# A nanobody against a nuclear transport factor 2 family protein from Amycolatopsis

The surface this nanobody covers, on a nuclear transport factor 2 family protein from Amycolatopsis, has two neighbouring parts. One is a helix near the N-terminus, rich in glutamine and acidic residues. The other is a strand, ending in a loop, whose backbone is available for hydrogen bonding.

Target sequence: MAHEELIDLEQQGWQALMATPAAARKFYDSVFDDRVVVLLSDLPPIRARDEALDALCGAVWEEFRLHGLRCVQVSEGTGVVRYSIAATRSALPYSAQVSSVYARRAGGWKLTFHQRTRR

Starting nanobody (VHH): EVQLVESGGGLVQAGGSLRLSCAASGFTVGISSVYWYRQAPGKEREWVAAIQPSGSIRYADSVKGRFTISRDNSKNTVYLQMNSLKPEDTAVYYCNVLVRLSKDDVQNYWGQGTQVTVSS

Folding the sequences together gives this model.
């Protein structure tokens, strides 16, 4: 089911972020759409693929909890996963609202938009 | 009261085999995503293998064909069979589980780890 598949991809992303930055980069490089846009609270929109990889795949995350996981399939080829996260990075708390948009491509579901709004 | 206990690590010569166990309590392993990670001294943590509730399995490229993840729901335990071990497989191995706390909430938990040492 696309619903389960998209939630699984989003969870895999956070699991990859708990590994080396190189492992995280490998995961996101495999799922990023060619025209991915990343919005992080304190930064301008990131439209360049390598810049988006750099922004997401930095220091290793230690643990996370996802709240209110929802997947809405907007069309046959487009789904949105939304949730809030509470996590720890470098021993500091982090919390945000997250929205991720996936589009179906020949090679599978690709992440076209990722937004974290820090709380 | 989620708990994960890894066991089965030890010292083995290159080319040898070990089977790691991740025994779970406080949740049902068969409906959870379970992961193996490893961390060598002075290195960052690396993902190794995963098994999903669906039974879908994934491996890191560095271990494909040598490692096999499996699940025994009757024992609430996940295994990592490691064959053809190499010195570069030396690490502390951790299981990590993504536990569904409610209909829409998930949280990951770490085990304490088990040491694997592969001598040349």
């Amino acid at each position: 089911m696309a619903h389960e598949e998209l939630i699984d991809l989003e969870q895999q992303g956070w699991q990859a972020l708990m590994a080396t930055p190189a492992a995280a980069r490998k995961f996101y490089d495999s799922v990023f759409d060619d025209r991915v846009v990343v919005l992080l609270s304190d930064l301008p929109p990131i439209r360049a693929r390598d810049e988006a990889l750099d922004a997401l795949c930095g220091a290793v995350w230690e643990e996370f909890r996802l709240h209110g996981l929802r997947c809405v399939q907007v069309s046959e080829g487009t789904g949105v996963v939304r949730y809030s996260i509470a996590a720890t990075r470098s021993a500091l708390p982090y919390s945000a609202q997250v929205s991720s948009v996936y589009a179906r491509r020949a090679g599978g579901w690709k992440l076209t938009f990722h937004q974290r709004t820090r709380r | 009261e989620v708990q994960l206990v890894e066991s089965g690590g030890g010292l083995v010569q290159a080319g040898g085999s070990l089977r790691l166990s991740c025994a779970a309590s406080g949740f049902t392993v068969g409906i959870s995503s379970v992961y193996w990670y490893r961390q060598a001294p002075g290195k960052e943590r690396e993902w190794v293998a995963a098994i999903q509730p669906s039974g879908s399995i994934r491996y890191a490229d560095s271990v494909k064909g040598r490692f096999t993840i499996s699940r025994d729901n009757s024992k609430n335990t996940v295994y990592l069979q490691m064959n053809s071990l190499k010195p570069e497989d030396t690490a502390v191995y951790y299981c990590n589980v993504l536990v569904r706390l409610s209909k829409d909430d998930v949280q990951n938990y770490w085990g304490q780890g088990t040491q694997v040492t592969v001598s040349s």

None of these binders has been made or assayed, and all structures and binding effects are computed. Residues are numbered sequentially along each chain, without an antibody numbering scheme.

At the start, the binder's CDR3 runs alongside the target strand: Asp104, Val106 and Asn108 pair with the target backbone between Phe64 and Leu69. Binder Tyr35, Tyr37 and Asn96 gather around target Gln15 on the helix. Each candidate is compared with the template, the best design up to that point.

## S33N/Q52N

S33N/Q52N is flagged as a possible affinity gain in the prediction. Binder position 33, in CDR1, has no lasting contact as either serine or asparagine. In CDR2, Gln52 only grazes target Asp8, and the shorter Asn52 has no steady partner. The contacts do not explain the gain, and neither mutation can be credited alone. Both enter the template.

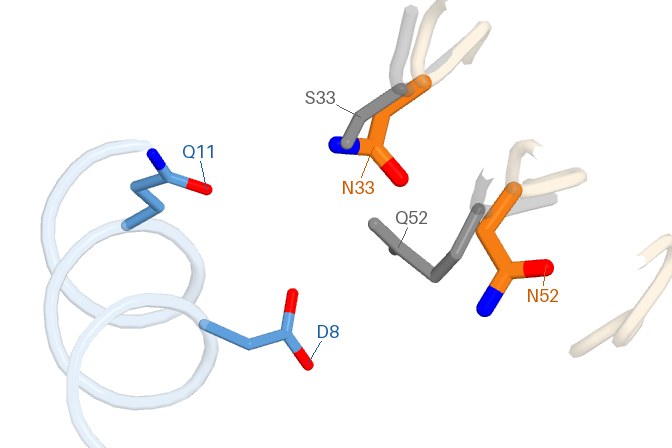
S33N/Q52N near target Asp8 and Gln11, with old side chains in gray, new ones in orange and target residues in blue. Dashes in these pictures mark polar contacts in a single prediction; the discussion ignores those that don't recur across predictions.

## D105S/N108I

Carrying D105S/N108I, the binder is predicted to bind far less well than the template. In the template's CDR3, Asp105 hydrogen-bonds to target His67 and the Gly68 backbone, while Asn108 lies against target Met18, Glu63 and Phe64 and bonds to the Phe64 backbone. The candidate yields no reliable pose. Serine may be too short, or branched, nonpolar isoleucine may fit poorly beside the strand. The template stands.

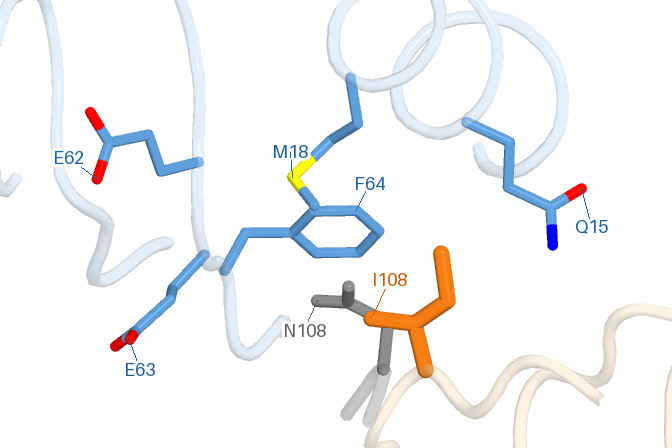
N108I beside target Gln15, Met18, Glu62, Glu63 and Phe64.

## L101Q/D105Y

Grafting L101Q/D105Y onto the template greatly loosens its predicted grip. The CDR3 mutations remove a leucine that rests on target Arg65 and put a bulky ring in place of the aspartate at target His67. With no dependable model of the complex, the blame cannot be divided, and neither is kept.

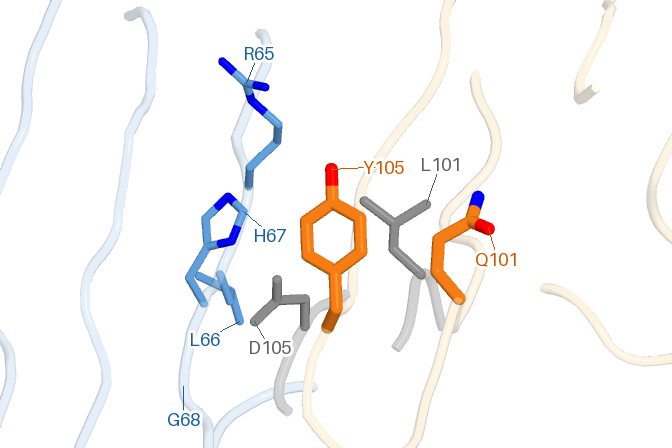
L101Q/D105Y near target Arg65, Leu66, His67 and Gly68.

## L98A

If L98A is applied, binding is expected to fall sharply. Leu98, in CDR3, touches both target Gln11 on the helix and Phe64 on the strand, whereas alanine merely brushes Gln11 and Gln15. Binder Asp105 and Asn108 also lose hydrogen bonds to the target backbone, although Arg100 gains a salt bridge to target Glu4. The smaller side chain probably leaves the space between helix and strand underfilled. The template is unchanged.

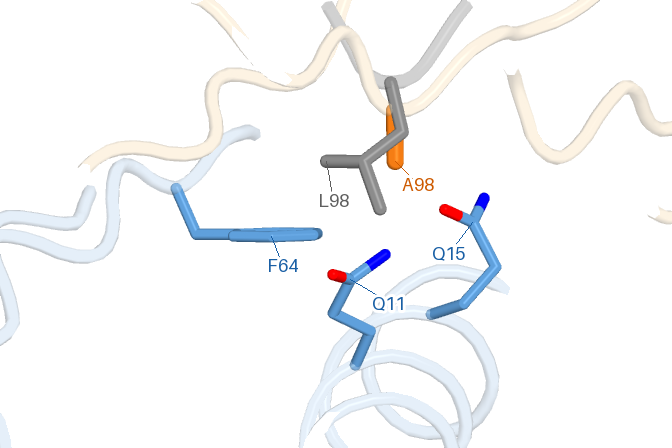
L98A with target Gln11, Gln15 and Phe64.

## L98A/V106I

L98A/V106I is flagged as a possible gain in predicted affinity. Like the valine it replaces, binder Ile106 pairs with the backbone of target Leu66 and packs against Leu66 and Leu69, but it also reaches Gln11, which Ala98 now touches too. In CDR1, Asn33 gains hydrogen bonds to target Asp8 and Gln11, and Tyr35 gains one to Gln11.

Only V106I separates this candidate from the previous one, so isoleucine makes the difference when position 98 is alanine. Its extra carbon plausibly restores some of the packing that leucine supplied. V106I is not tried alone, so whether alanine contributes is unknown. Both mutations are carried forward.

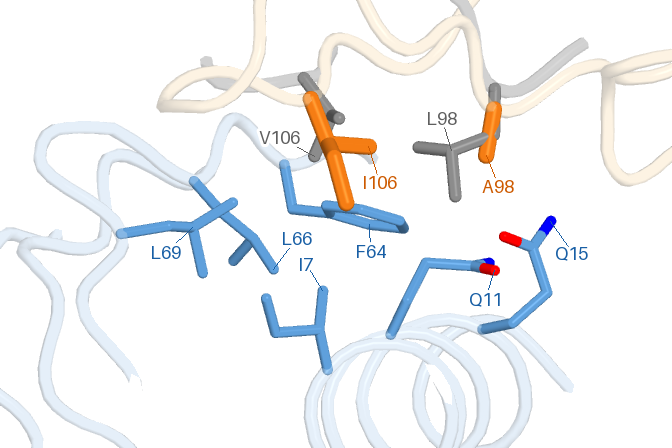
L98A/V106I among target Ile7, Gln11, Gln15, Phe64, Leu66 and Leu69.

## D104L/N108W

With D104L/N108W, the binder's modelled binding is severely impaired relative to the template. Leu104 keeps the backbone bonds to target Gly68 and Leu69 but gives up the salt bridge to Arg70. Trp108 spreads over target Gln11, Met18, Phe64 and Leu66 and bonds to Gln15, yet loses the backbone pairing with Phe64. Binder Trp110 also loses its bond to the target Glu62 backbone. The large ring may push CDR3 off the strand, though its effect is not isolated. The pair is dropped.

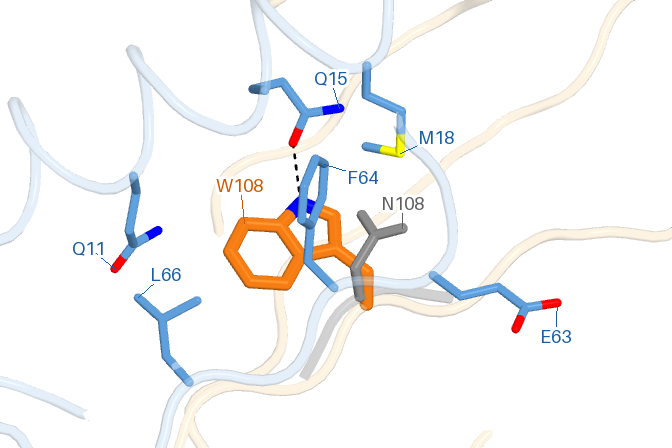
N108W among target Gln11, Gln15, Met18, Glu63, Phe64 and Leu66.

## Y35D

Introducing Y35D into the template is predicted to loosen its grip considerably. Tyr35, in CDR1, lies over target Gln15 and hydrogen-bonds to Gln11. Aspartate bonds to Gln15 instead but offers no ring to cover it, and binder Tyr37 loses its own bond to the Gln15 side chain. A polar contact appears to be a poor exchange for aromatic packing, so tyrosine stays.

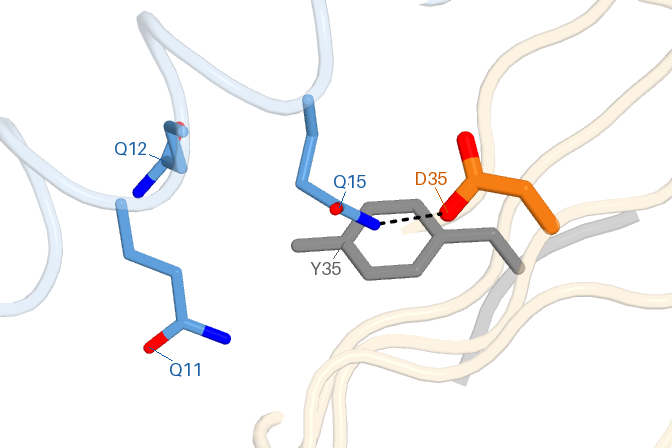
Y35D facing target Gln11, Gln12 and Gln15.

## N33R

If N33R is applied, predicted binding goes down. Binder Asn33 hydrogen-bonds to target Asp8 and Gln11, while arginine forms a salt bridge with Asp8 and leans on Gln12, leaving Gln11 behind. A short amide serving both partners seems to suit this site better than a long, flexible, charged chain. Asn33 is retained.

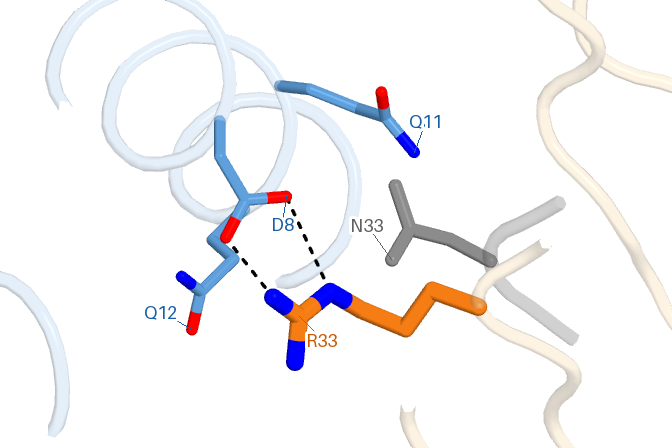
N33R facing target Asp8, Gln11 and Gln12.

## Y35W

Y35W is flagged as probably making little difference to computed affinity. Tryptophan gives up the bond to target Gln11 but covers Gln12, Gln15 and Ala16 and hydrogen-bonds to Gln15. Binder Trp47 and Arg58 gain packing, while Tyr37 loses its bond to the Gln15 side chain and Ile106 its packing on target Leu66. The changes apparently balance, suggesting that either ring can cover the helix. The template keeps tyrosine.

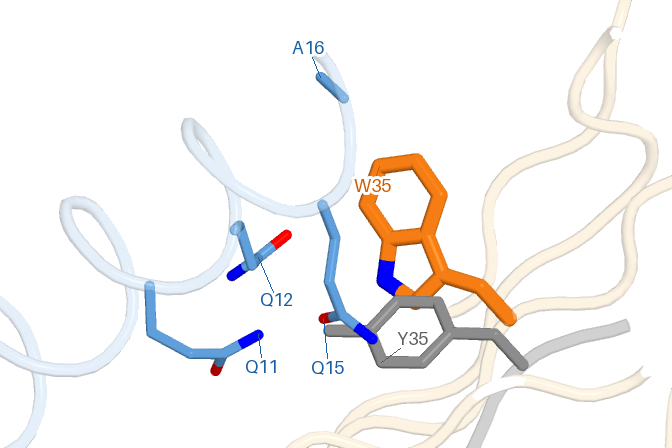
Y35W over target Gln11, Gln12, Gln15 and Ala16.

## D104S

Carrying D104S, the binder is essentially unchanged from the template in predicted binding. Serine loses the salt bridge to target Arg70, but preserves the backbone bonds to Gly68 and Leu69 and rests against both. This position probably works mainly through its backbone, which also makes the lost charge an unlikely sole cause of the D104L/N108W result. The mutation is not adopted.

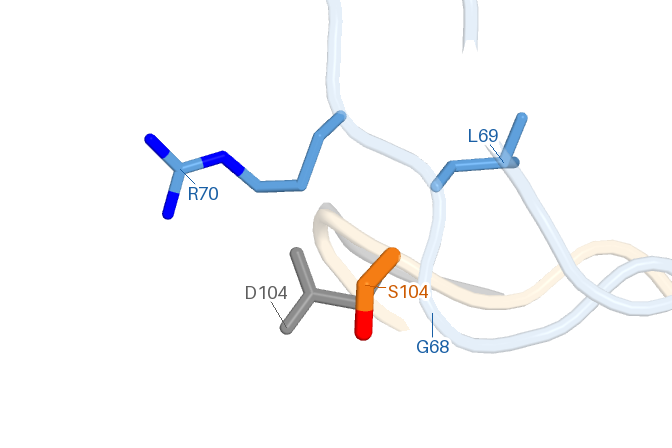
D104S beside target Gly68, Leu69 and Arg70.

## D105E/I106A

Grafting D105E/I106A onto the template is expected to weaken its hold drastically, and no trustworthy pose emerges. Glutamate keeps the charge of binder Asp105 but lengthens the side chain lying on target His67. Alanine removes most of the side chain that contacts target Gln11, Leu66 and Leu69. Lost packing is a plausible cause, but the glutamate cannot be cleared. Neither is kept.

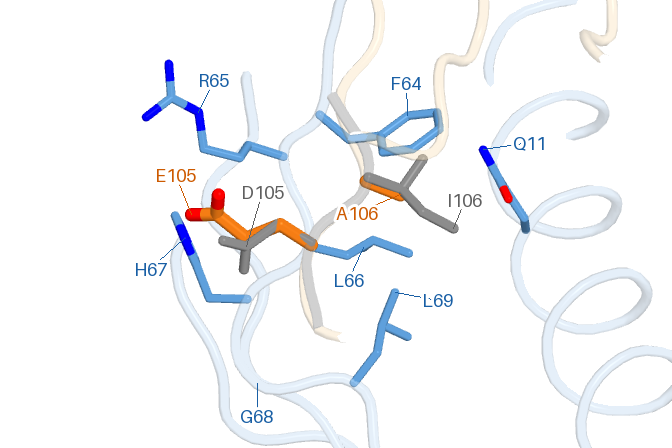
D105E/I106A with target Gln11 and the stretch from Phe64 to Leu69.

## Y35S/D105K

If Y35S/D105K is applied, modelled binding drops steeply. Binder Lys105 still rests on target His67, as aspartate does, but brings a positive charge near Arg65. Ser35 scarcely reaches target Gln15 and has no bond to Gln11. Binder Tyr37 loses its bonds to Gln15, and Asn33 its bond to Gln11. The weakened helix contacts echo Y35D, although the charge reversal may contribute. The template stands.

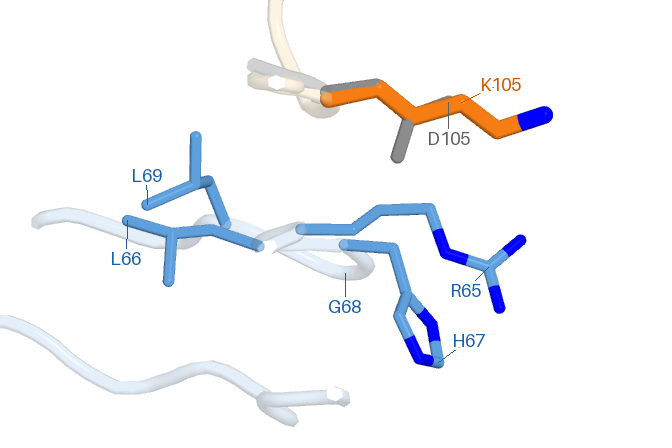
D105K beside the target stretch from Arg65 to Leu69.

## A98V/N108D

A98V/N108D is flagged for a possible large affinity loss, with no convincing pose in the prediction. Valine adds branching where binder Ala98 meets target Gln11. Aspartate keeps the shape of binder Asn108, which lies on target Met18 and Phe64, but its side chain cannot donate a hydrogen bond and is charged near target Glu63. Either crowding or repulsion could be responsible, and both mutations are discarded.

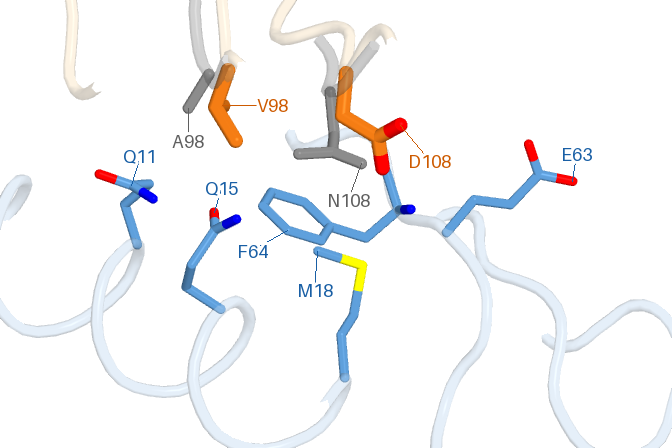
A98V/N108D laid onto the template's pose, with target Gln11, Gln15, Met18, Glu63 and Phe64.

## R100K/N108S

With R100K/N108S, the binder is predicted to bind less well than the template. In CDR3, lysine does not sustain the salt bridge from Arg100 to target Glu4. Ser108 keeps the backbone pairing with target Phe64 and adds a hydrogen bond there, but no longer touches Met18. Binder Arg45 also loses its bond to the Met18 backbone. A small polar residue thus seems compatible with the strand pairing, but the cost cannot be assigned to either mutation. Neither is carried forward.

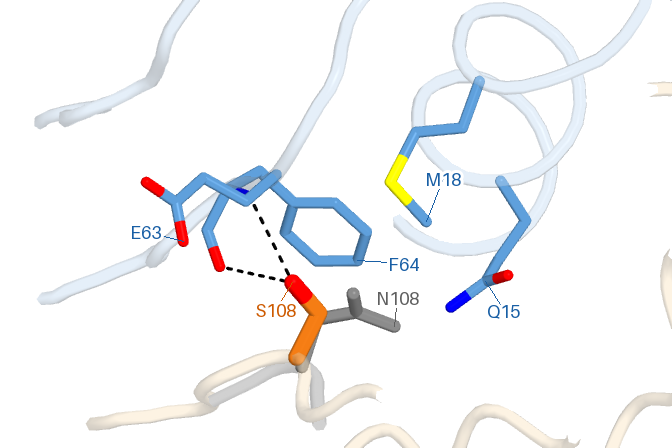
N108S beside target Gln15, Met18, Glu63 and Phe64.

## Y35E

Placing Y35E in the template markedly loosens its computed grip. Glutamate still packs on target Gln15 but loses tyrosine's bond to Gln11. Binder Asn33 also lets go of Gln11, and Tyr37 of the Gln15 side chain, despite some new contacts elsewhere. Together with Y35D and Y35W, this suggests that the site prefers a broad, neutral ring to an acid of either length. Tyrosine remains.

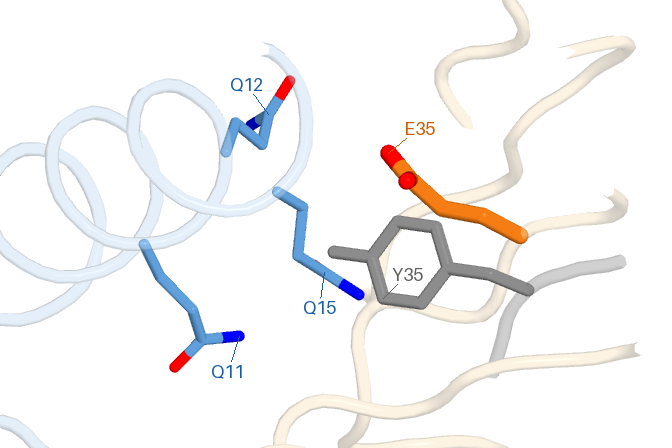
Y35E facing target Gln11, Gln12 and Gln15.

## N33K/I106F

If N33K/I106F is applied, binding is expected to decline greatly, and the complex cannot be modelled with confidence. Lysine replaces the binder amide that links target Asp8 and Gln11, recalling N33R. Phenylalanine puts a rigid ring where binder Ile106 fits among target Gln11, Leu66 and Leu69, and may be too large. Their separate effects are unknown, and the template is unchanged.

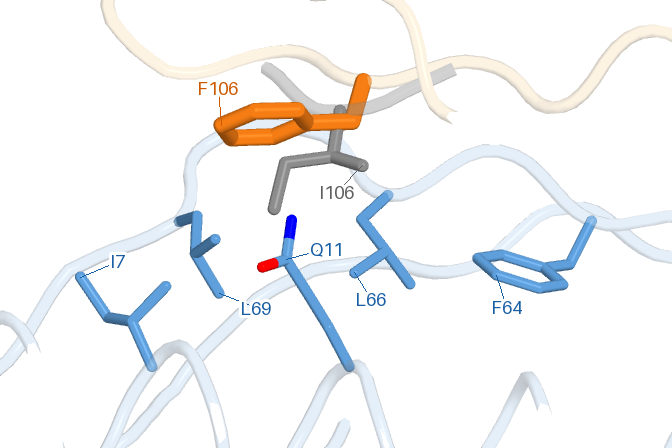
I106F among target Ile7, Gln11, Phe64, Leu66 and Leu69.

## V34S

V34S is flagged as a possible gain in predicted affinity. Neither valine nor serine at this CDR1 position makes a lasting target contact, so the contacts offer no direct explanation. An effect on how the binder's neighbouring Asn33 and Tyr35 are presented is conceivable. The mutation joins the template.

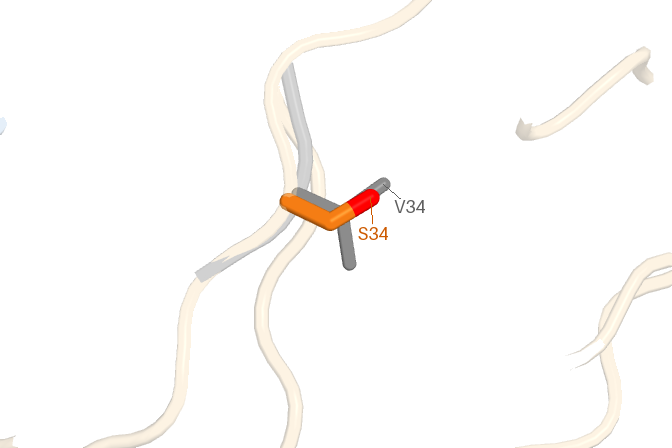
V34S, with no target residue close enough to be drawn.

## The resulting nanobody

The best design overall carries S33N/V34S/Q52N/L98A/V106I. It is predicted to bind far better than the starting nanobody, and its interface is modelled with confidence.

Final sequence: EVQLVESGGGLVQAGGSLRLSCAASGFTVGISNSYWYRQAPGKEREWVAAINPSGSIRYADSVKGRFTISRDNSKNTVYLQMNSLKPEDTAVYYCNVAVRLSKDDIQNYWGQGTQVTVSS

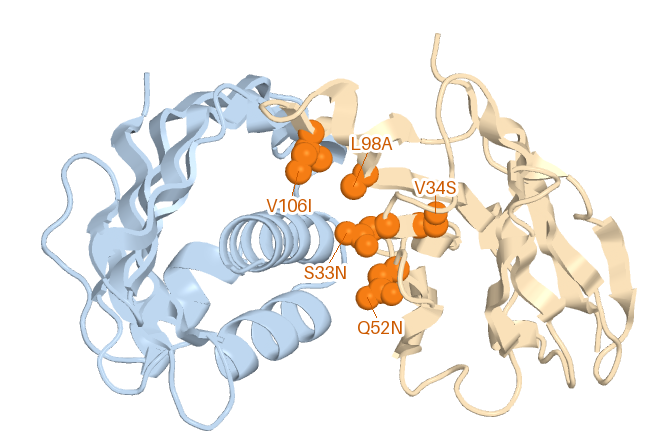
The whole final complex, with the target in pale blue, the binder in pale orange and the side chains that differ from the start as orange spheres.

## What this target asks of a binder

Along the target strand, the predictions favor a CDR3 that pairs its backbone with Phe64, Leu66, Gly68 and Leu69 through binder positions 108, 106 and 104. Position 106 is best served by a medium-sized aliphatic side chain, with isoleucine preferred to valine when position 98 is alanine. Position 104 accepts aspartate or serine. Binder Asp105, by target Arg65 and His67, and Asn108, by Met18 and Phe64, are safest retained: every candidate replacing either fares worse, although always with a second mutation.

On the helix, the predictions favor an aromatic ring at binder position 35 over target Gln15, and asparagine at 33 for Asp8 and Gln11. The final model also has binder Tyr37 and Asn96 bonding to Gln15, Arg100 paired with Glu4, and framework Arg45 and Trp110 holding the region around Met18, though none of these is varied alone. Serine is preferred to valine at 34, for reasons the contacts do not reveal.

The predictions argue against acids at binder position 35, arginine at 33, and shrinking 98 without replacing its packing. More tentatively, they disfavor a much smaller or larger residue at 106, and bulk or negative charge at 108.